# Mutating a minibinder against a bacterial four-helix bundle protein

The target is a bacterial four-helix bundle protein.

Target sequence: MILTNNSKLISNNHNLNLKSDLKYRSYHFSLSIINFVSNFPSKRVYWIISDQLLRAALSVGANIIEAKASSSKKDFINYFQISLKSANETEYWLSLLKDSNLVDSSKVVDLTREIKEIGKMLGSSLLTMKGKKF

Starting binder sequence: SDDEELEEQIQQRRLISRLLSRPGGSGPAAFYEIVFEYLKAKIKKLEKKLKELKKKVSPDNPEFKKVEKQFKSLKRIAKKVKKELEELKKN

Backbone model:
């Protein structure tokens, strides 16, 4: 994910530590979701969906930060699992907005791509930490 | 203004730097605190923009209505983030 303003999010080195990337990406994703929902029409269906989308999206970043602060592998895994569940929930609400035509699908595409990538990173880290292989 | 947008970007980078630098946390509350500070700053900027627009245009002006809608929406979002933060601090 590359930030759109004057910031450069990625240094072109895909060998970057996934843990470091996740904190930065999840924070920026949360800001993108906040901006996205702040432009919703003032109608009840939008309030309901934005409330759920915000809760799920912020939980992704919050639990990544909590995992990074933990001192045990068991707690680290637990917080990453909560974060991954929240990423799946976020993707669900974005898909609902797209499929229901409540928002322009072009505005959802980049957000969906980013949360899918964050979810892949969480899942890969969990597999590695649990010692599982394909 | 362009200067105000640059200052907001600098503030955002400082908040991100603090988030990325935290060695240990007070739990998820730290994340919500940083998000809440971002929201407060953005709400203050929109409030200033509304005051300036009031000097130039009527409340029926499309730009005024757009900024006012975003201002109200962000205030509601900030209340929700603050509520989550307070709930997390109880535990």
């Amino acid at each position: 994910m590359i930030l759109t303003n004057n910031s450069k999010l990625i240094s072109n080195n895909h060998n970057l530590n996934l843990k470091s990337d996740l904190k930065y990406r999840s924070y920026h994703f949360s800001l993108s979701i906040i901006n996205f929902v702040s432009n919703f029409p003032s109608k009840r269906v939008y309030w309901i969906i934005s409330d759920q989308l915000l809760r799920a999206a912020l939980s992704v970043g919050a639990n990544i930060i909590e995992a990074k602060a933990s001192s045990s592998k068991k707690d680290f895994i637990n917080y990453f699992q909560i974060s991954l569940k929240s990423a799946n929930e976020t993707e669900y609400w974005l898909s609902l907005l797209k499929d229901s035509n409540l928002v322009d699908s072009s505005k959802v595409v980049d957000l969906t791509r980013e949360i899918k990538e964050i979810g892949k990173m969480l899942g890969s880290s969990l597999l590695t930490m649990k010692g599982k292989k394909f | 203004s362009d200067d105000e947008e640059l200052e907001e970007q600098i503030q955002q980078r400082r908040l991100i730097s603090r988030l990325l630098s935290r060695p240990g946390g007070s739990g998820p509350a730290a994340f919500y605190e940083i998000v809440f500070e971002y929201l407060k700053a953005k709400i203050k900027k929109l409030e200033k923009k509304l005051k300036e627009l009031k000097k130039k245009v009527s409340p029926d002006n499309p730009e005024f209505k757009k900024v006012e809608k975003q201002f109200k929406s962000l205030k509601r979002i900030a209340k929700k983030v603050k509520k989550e933060l307070e709930e997390l601090k109880k535990n």

All structures and binding effects described here are computed, not measured.

## Trial 1: L20Q/F31E

The starting design is the current lead. Its Leu20, in helix 1, rests on target Lys23 and Tyr24, while its Phe31, in helix 2, lies against target Tyr27, Leu58, Gly61 and Ala62.

The binder receives L20Q/F31E, and the predicted result is a large impairment of binding. No reliable pose emerges. Burying a charge on that mostly nonpolar patch is probably costly, although Gln20 may share the blame.

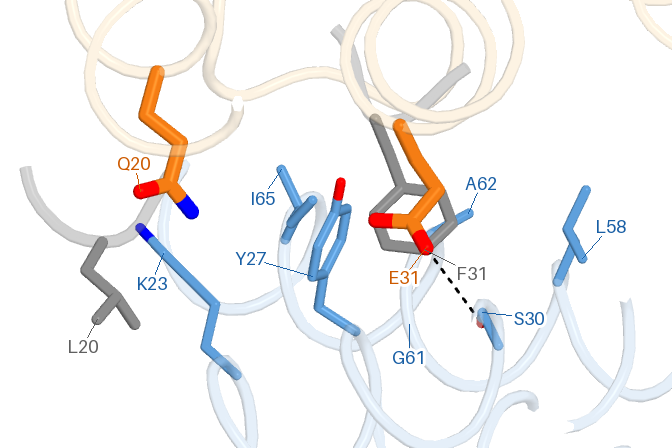
L20Q/F31E near target Lys23, Tyr27, Leu58 and Ala62, with old side chains in gray, new ones in orange and target residues in blue. Only one of the repeated predictions is pictured each time, with dashes for its possible hydrogen bonds; the text goes by what most predictions agree on, which may be fewer bonds.

## Trial 2: S73Y/I77W

In binder helix 3, Ser73 and Ile77 both touch target Ser38, and Ile77 also meets target Leu54.

Predicted binding with S73Y/I77W worsens sharply, and the binder's placement becomes uncertain. Two large rings, one helical turn apart, may need more room than the target helix allows.

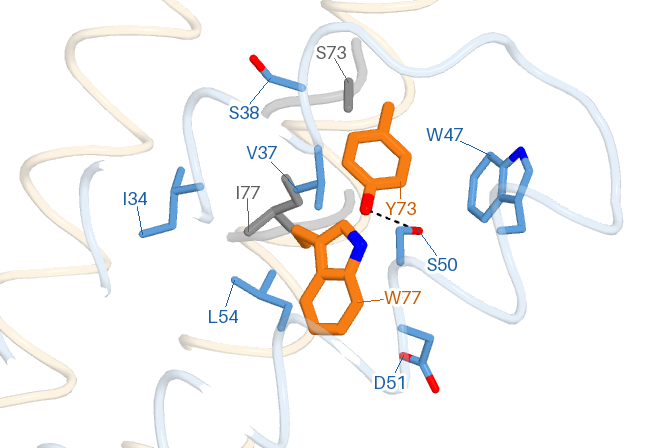
S73Y/I77W beside target Ser38, Trp47 and Leu54.

## Trial 3: F31L/K69N

Binder Phe31 covers the patch around target Tyr27 and Leu58. Binder Lys69, in helix 3, only grazes target loop residues Phe40 and Ser42 and nearby Asn39.

If you make F31L/K69N, predicted binding stays about the same, and the current lead is kept. Leu31 retains the old partners and adds target Ile65, while Asn69 hydrogen-bonds to the backbone of target Phe40. Binder Tyr32 loses target Ala62. Position 31 seems to need hydrophobic bulk more than a ring, though opposing effects could be cancelling.

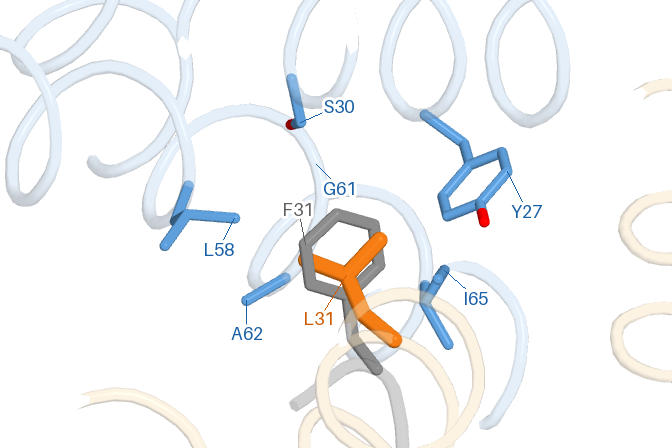
F31L among target Tyr27, Leu58, Ala62 and Ile65.

## Trial 4: P28L/Y32E

Early in binder helix 2, Pro28 leans on target Glu66, and Tyr32 covers target Leu58 and Ala62.

Carrying P28L/Y32E, the modelled complex appears less stable than that of the current lead. Its geometry is uncertain. A carboxylate is a poor substitute for a ring on nonpolar side chains, which could explain the decline, but Leu28 is not tested separately.

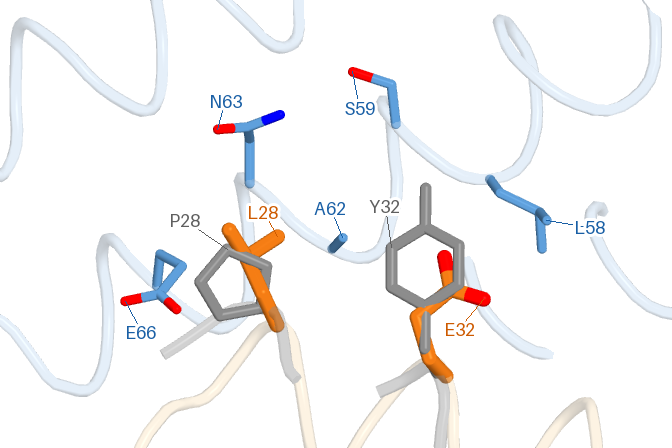
P28L/Y32E facing target Leu58, Ala62 and Glu66.

## Trial 5: K69L/S73I

Binder Lys69 makes only glancing contact around target Phe40, and the small binder Ser73 sits against target Ser38.

Relative to the current lead, K69L/S73I is predicted to strongly favor complex formation, and both mutations are carried forward. Leu69 settles on target Ser42, Ile73 stays on target Ser38, and binder Leu39 gains target Ile34. Medium-sized aliphatic side chains probably bury more surface where the target helix runs into its loop. The credit belongs to the pair.

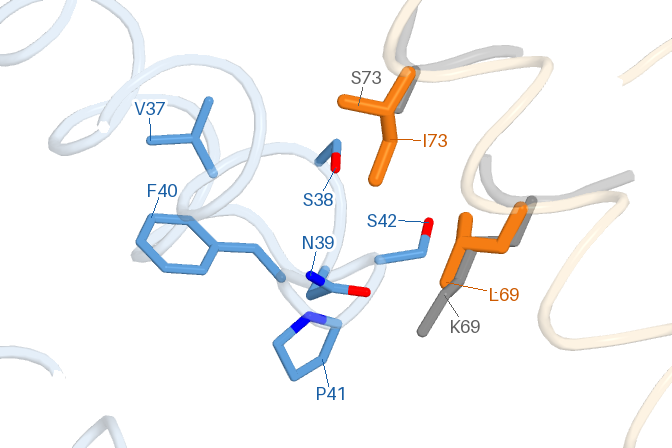
K69L/S73I alongside target Ser38, Phe40, Pro41 and Ser42.

## Trial 6: Q70I

Binder Gln70, in helix 3, touches target Ser38 and hydrogen-bonds to target Asn39.

The binder is changed by Q70I, and a severe impairment of binding is predicted, with no dependable pose. Isoleucine cannot replace the amide's hydrogen bond, and its branched shape may fit poorly against these polar residues. Added hydrophobicity does not appear to suit every position on this helix.

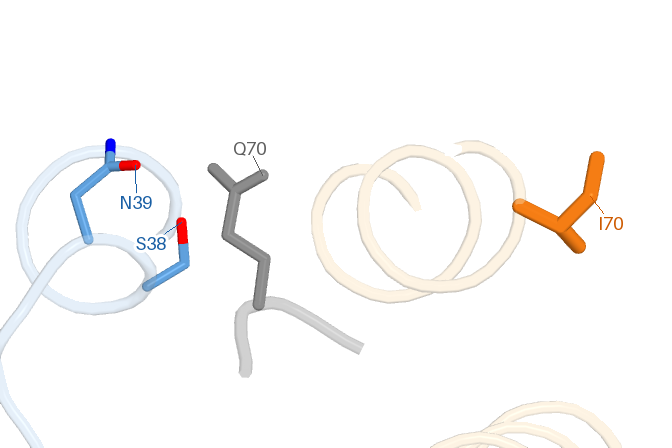
Q70I overlaid on the earlier design's pose, next to target Ser38 and Asn39.

## Trial 7: L15F/R76M

Binder Leu15, in helix 1, just brushes target Tyr27. Binder Arg76, in helix 3, forms a salt bridge with target Asp51.

Computed binding with L15F/R76M worsens greatly, and the complex has no well-defined arrangement. Uncharged methionine cannot preserve the salt bridge, a plausible cause, though the larger Phe15 could also interfere.

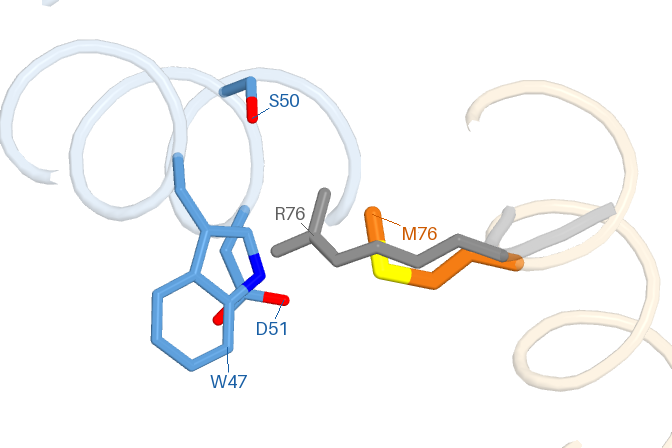
R76M near target Trp47, Ser50 and Asp51.

## Trial 8: G27M/Y32F

Binder Gly27, at the start of helix 2, lightly touches target Glu66, while binder Tyr32 rests on target Leu58 and Ala62.

If you make G27M/Y32F, predicted binding drops steeply. The model finds no convincing pose. Phe32 lacks only a hydroxyl, so suspicion falls more on Met27, which adds bulk and restricts a flexible backbone, but the pair cannot settle this.

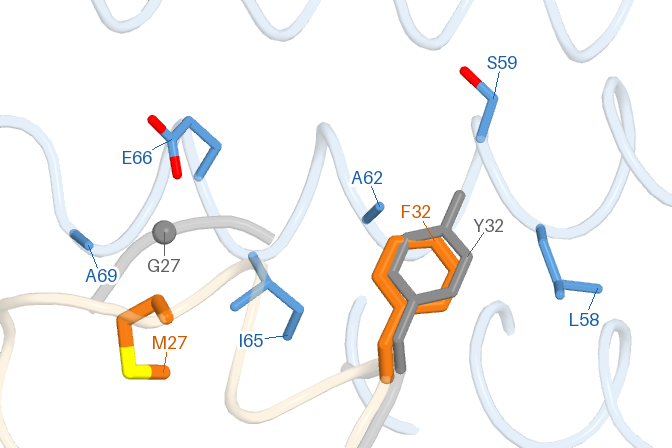
G27M/Y32F opposite target Leu58, Ala62, Ile65 and Glu66.

## Trial 9: V35M

Binder Val35, in the middle of helix 2, contacts target Tyr27.

Carrying V35M, the predicted complex appears less stable than that of the current lead. Met35 reaches target Leu31 and Leu58 as well as Tyr27, and binder Leu20 gains target Lys23, but binder Phe31 loses target Ile65. The longer side chain may disturb its neighbor's fit, so extra contacts need not mean a better interface.

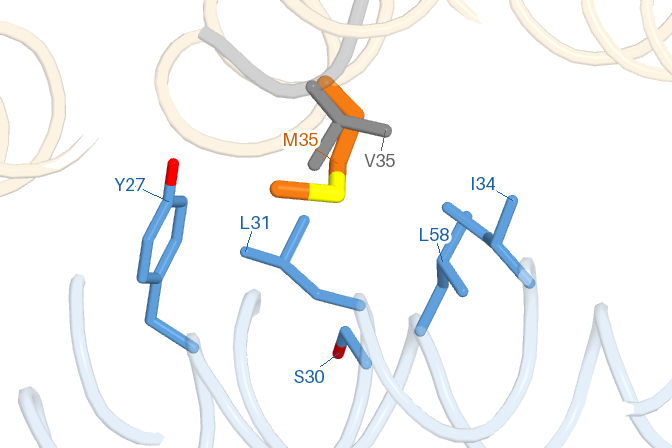
V35M among target Tyr27, Leu31 and Leu58.

## Trial 10: L69W/I73T

Binder Leu69 lies on target Ser42, and binder Ile73 on target Ser38.

Relative to the current lead, L69W/I73T is predicted to strongly disfavor complex formation. No trustworthy pose results. Tryptophan may be too large beside the loop, threonine may offer too little nonpolar surface, or both.

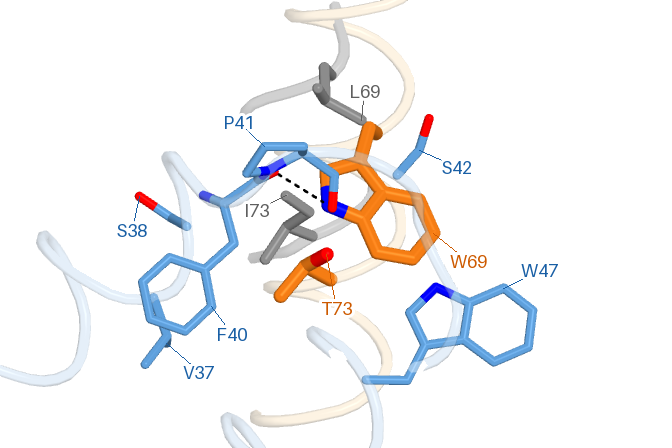
L69W/I73T by target Ser38, Pro41, Ser42 and Trp47.

## Trial 11: Y38F/L39Y

In binder helix 2, Tyr38 contacts target Leu31 and Leu39 contacts target Ile34.

The binder takes on Y38F/L39Y, and the expected effect on binding is a large impairment. Its position on the target is unresolved. One mutation removes a hydrogen-bonding hydroxyl and the other puts a bulky ring against the target helix, and either could be responsible.

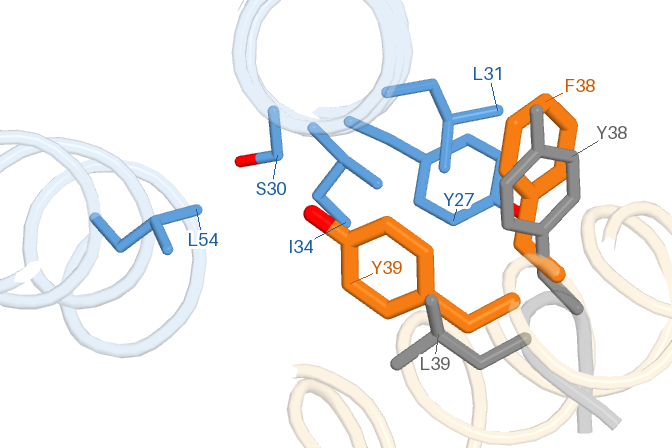
Y38F/L39Y overlaid on the earlier design's pose, near target Tyr27, Leu31 and Ile34.

## Trial 12: Q12E/I16F

In binder helix 1, Gln12 skims target His28 and Leu31, while Ile16 lies against target Tyr24, Tyr27 and His28.

Predicted binding with Q12E/I16F improves greatly, and this variant becomes the current lead. Glu12 hydrogen-bonds to target Tyr24 and His28, makes a backbone hydrogen bond with Tyr27, and nestles against these residues and Leu31. Phe16 lies on target Lys23, Tyr24 and Tyr27.

Elsewhere, binder Lys42 gains a hydrogen bond to target Asn35 and binder Leu20 touches target Lys23, while binder Leu19 and Leu39 lose target Tyr27 and Ile34, respectively. A ring and a hydrogen-bond acceptor plausibly complement this aromatic patch together.

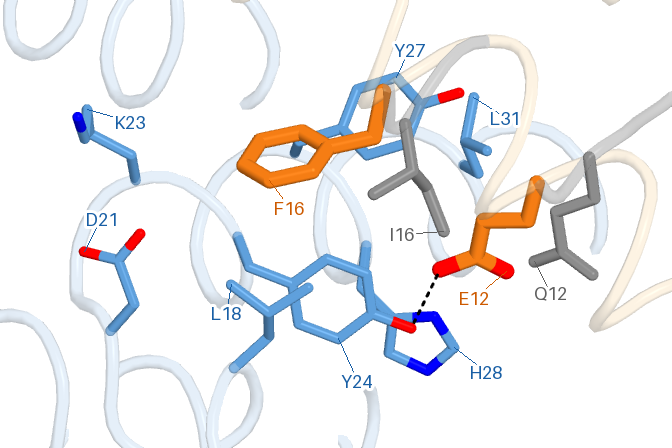
Q12E/I16F against target Lys23, Tyr24, Tyr27 and His28.

## Trial 13: F16L/L74A

Binder Phe16 spans target Lys23, Tyr24 and Tyr27. Binder Leu74, in helix 3, touches target Ser38.

If you make F16L/L74A, expected binding falls sharply. Leu16 keeps the tyrosines but loses Lys23, and Ala74 has no lasting target contact. Binder Glu12 also loses its hydrogen bond to target Tyr24 and its hold on Tyr27. Shrinking both side chains probably loosens two separate parts of the interface.

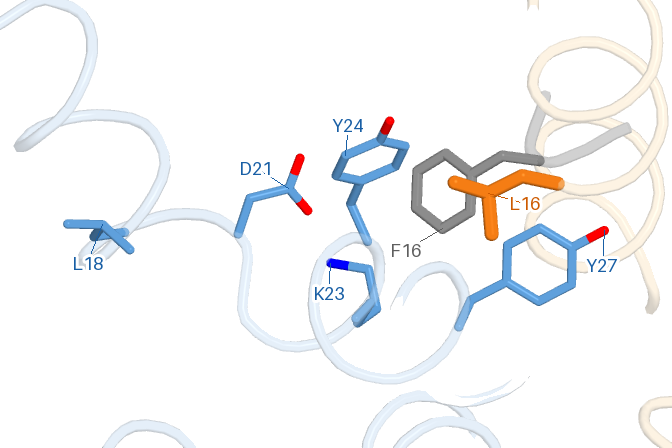
F16L beside target Lys23, Tyr24 and Tyr27.

## Trial 14: Q70P/I73L

Binder Gln70 and Ile73 both contact target Ser38, with Gln70 now hydrogen-bonded to it.

Carrying Q70P/I73L, the computed complex appears less stable than that of the current lead. Both new residues touch target Ser38, Leu73 adds target Phe40, and binder Arg13 gains target Tyr24. However, the hydrogen bond disappears, and binder Leu69 leaves target Pro41 and Ser42. Proline may distort helix 3, although the change in shape at position 73 could also matter.

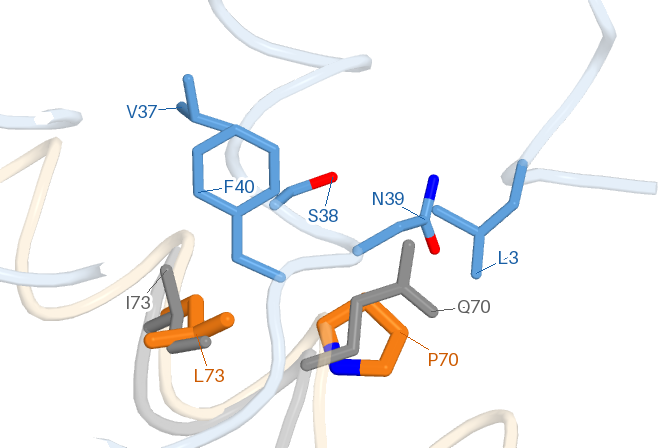
Q70P/I73L near target Val37, Ser38, Asn39 and Phe40.

## Trial 15: F16L/I73S

Binder Phe16 rests on target Lys23, Tyr24 and Tyr27, and binder Ile73 on target Ser38.

Relative to the current lead, F16L/I73S is computed to strongly disfavor complex formation. Ser73 still touches target Ser38. Leu16 trades target Lys23 for His28 and Leu31, and binder Leu20 gains both target tyrosines. As in trial 13, binder Glu12 loses the same interactions with target Tyr24 and Tyr27. This recurrence suggests that Phe16 helps position helix 1, though neither trial isolates its effect on binding.

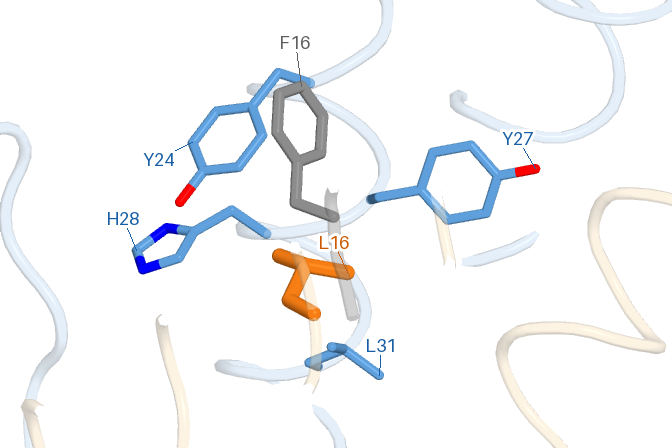
F16L with the old binder overlaid on the new pose, near target Tyr24, Tyr27, His28 and Leu31.

## Trial 16: E12Q/L69F

Binder Glu12 hydrogen-bonds with target Tyr24, Tyr27 and His28 and touches Leu31. Binder Leu69 sits on target Pro41 and Ser42.

The binder is changed by E12Q/L69F, and impaired binding is predicted. Gln12 retains only the Tyr24 hydrogen bond and the Leu31 contact. Phe69 keeps the same loop partners, and binder Arg13 gains target Tyr24. Either the reduced polar network or a poorer fit of the ring against the loop could account for the result.

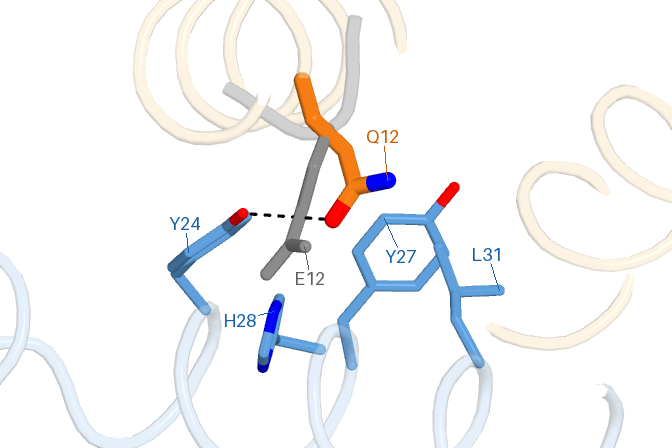
E12Q facing target Tyr24, Tyr27, His28 and Leu31.

## Trial 17: E12N

Here binder Glu12, which engages target Tyr24, Tyr27, His28 and Leu31, is mutated alone.

Predicted binding with E12N holds about level, and the current lead stays. The shorter Asn12 touches only target Leu31. Binder Arg13, Leu20 and Val35 gain target Tyr24, Ile65 and Tyr27, respectively, while binder Leu19 loses target Ile65 and binder Gln70 loses its hydrogen bond to target Ser38.

These shifts may compensate, but Glu12's hydrogen bonds appear dispensable. That points tentatively to Phe16 for the gain in trial 12 and to Phe69 for the loss in trial 16.

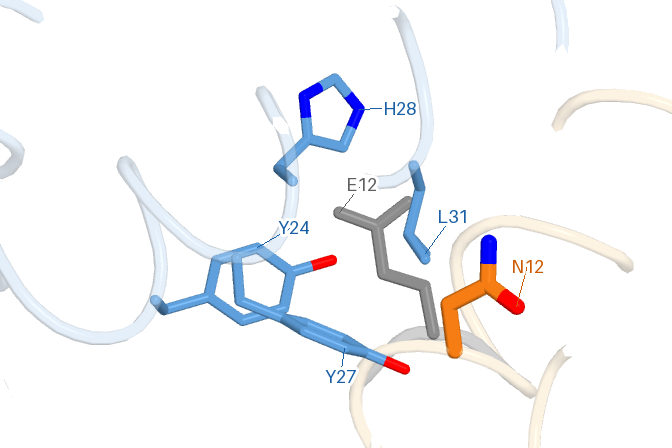
E12N near target Tyr24, Tyr27, His28 and Leu31.

## Trial 18: P28K

Binder Pro28, near the start of helix 2, lies against target Glu66.

If you make P28K, predicted binding goes up, and the mutation is kept. Lys28 extends across target Ala62, Glu66 and Tyr79, hydrogen-bonds to Asn63 and forms a backbone hydrogen bond with Glu66. Binder Ser26 also bonds to target Glu66, while binder Gln70 loses its bond to target Ser38. Lysine probably suits this mixed surface by combining a long nonpolar stem, a polar tip and the backbone NH that proline lacks.

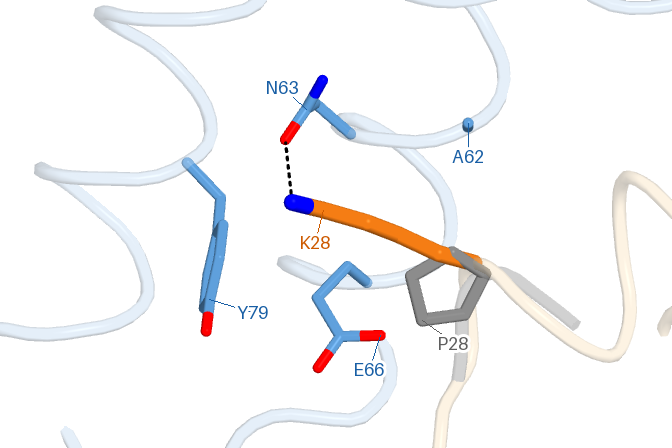
P28K beside target Ala62, Asn63, Glu66 and Tyr79.

## What the target wants from a binder

The best design carries Q12E/I16F/P28K/K69L/S73I. It has a confidently modelled interface and is predicted to bind far better than the starting design.

Final binder sequence: SDDEELEEQIQERRLFSRLLSRPGGSGKAAFYEIVFEYLKAKIKKLEKKLKELKKKVSPDNPEFKKVELQFKILKRIAKKVKKELEELKKN

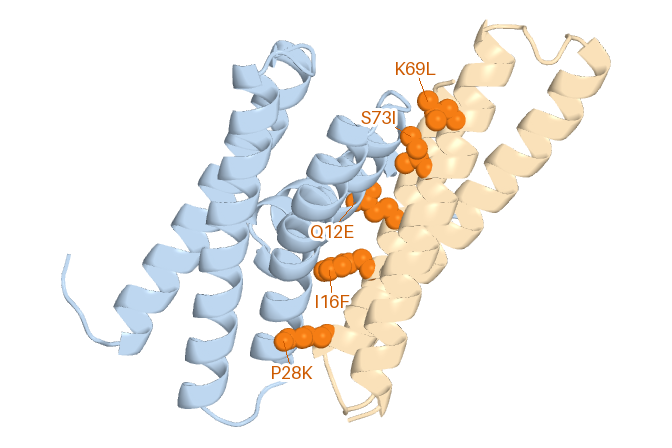
The whole final complex, with the target in pale blue, the binder in pale orange and side chains that differ from the start as orange spheres.

On binder helix 1, the predictions favor an aromatic residue at position 16 against target Lys23, Tyr24 and Tyr27, with nonpolar Leu20 nearby. Position 12 accepts glutamate or asparagine.

On binder helix 2, they favor phenylalanine or leucine at 31 and tyrosine at 32, covering the patch around target Leu58 and Ala62. Lysine at 28 suits target Asn63 and Glu66. Gly27, Val35, Tyr38 and Leu39 are best left in place, and in the final model Tyr38 and Lys42 hydrogen-bond to target Asn35.

On binder helix 3, they favor medium-sized aliphatic residues at 69, 73, 74 and 77, along target Ser38, Pro41, Ser42 and Leu54. Binder Gln70 supplies a polar partner for target Asn39, and binder Arg76 and Lys80 pair with target Asp51.

The predictions argue against acidic residues at binder positions 31 and 32, large rings at 69, 73 and 77, isoleucine or proline at 70, loss of the charge at 76, and smaller side chains at 16, 73 or 74. Most of these warnings come from paired mutations, so they are less certain than the single-mutation evidence at positions 12, 28, 35 and 70.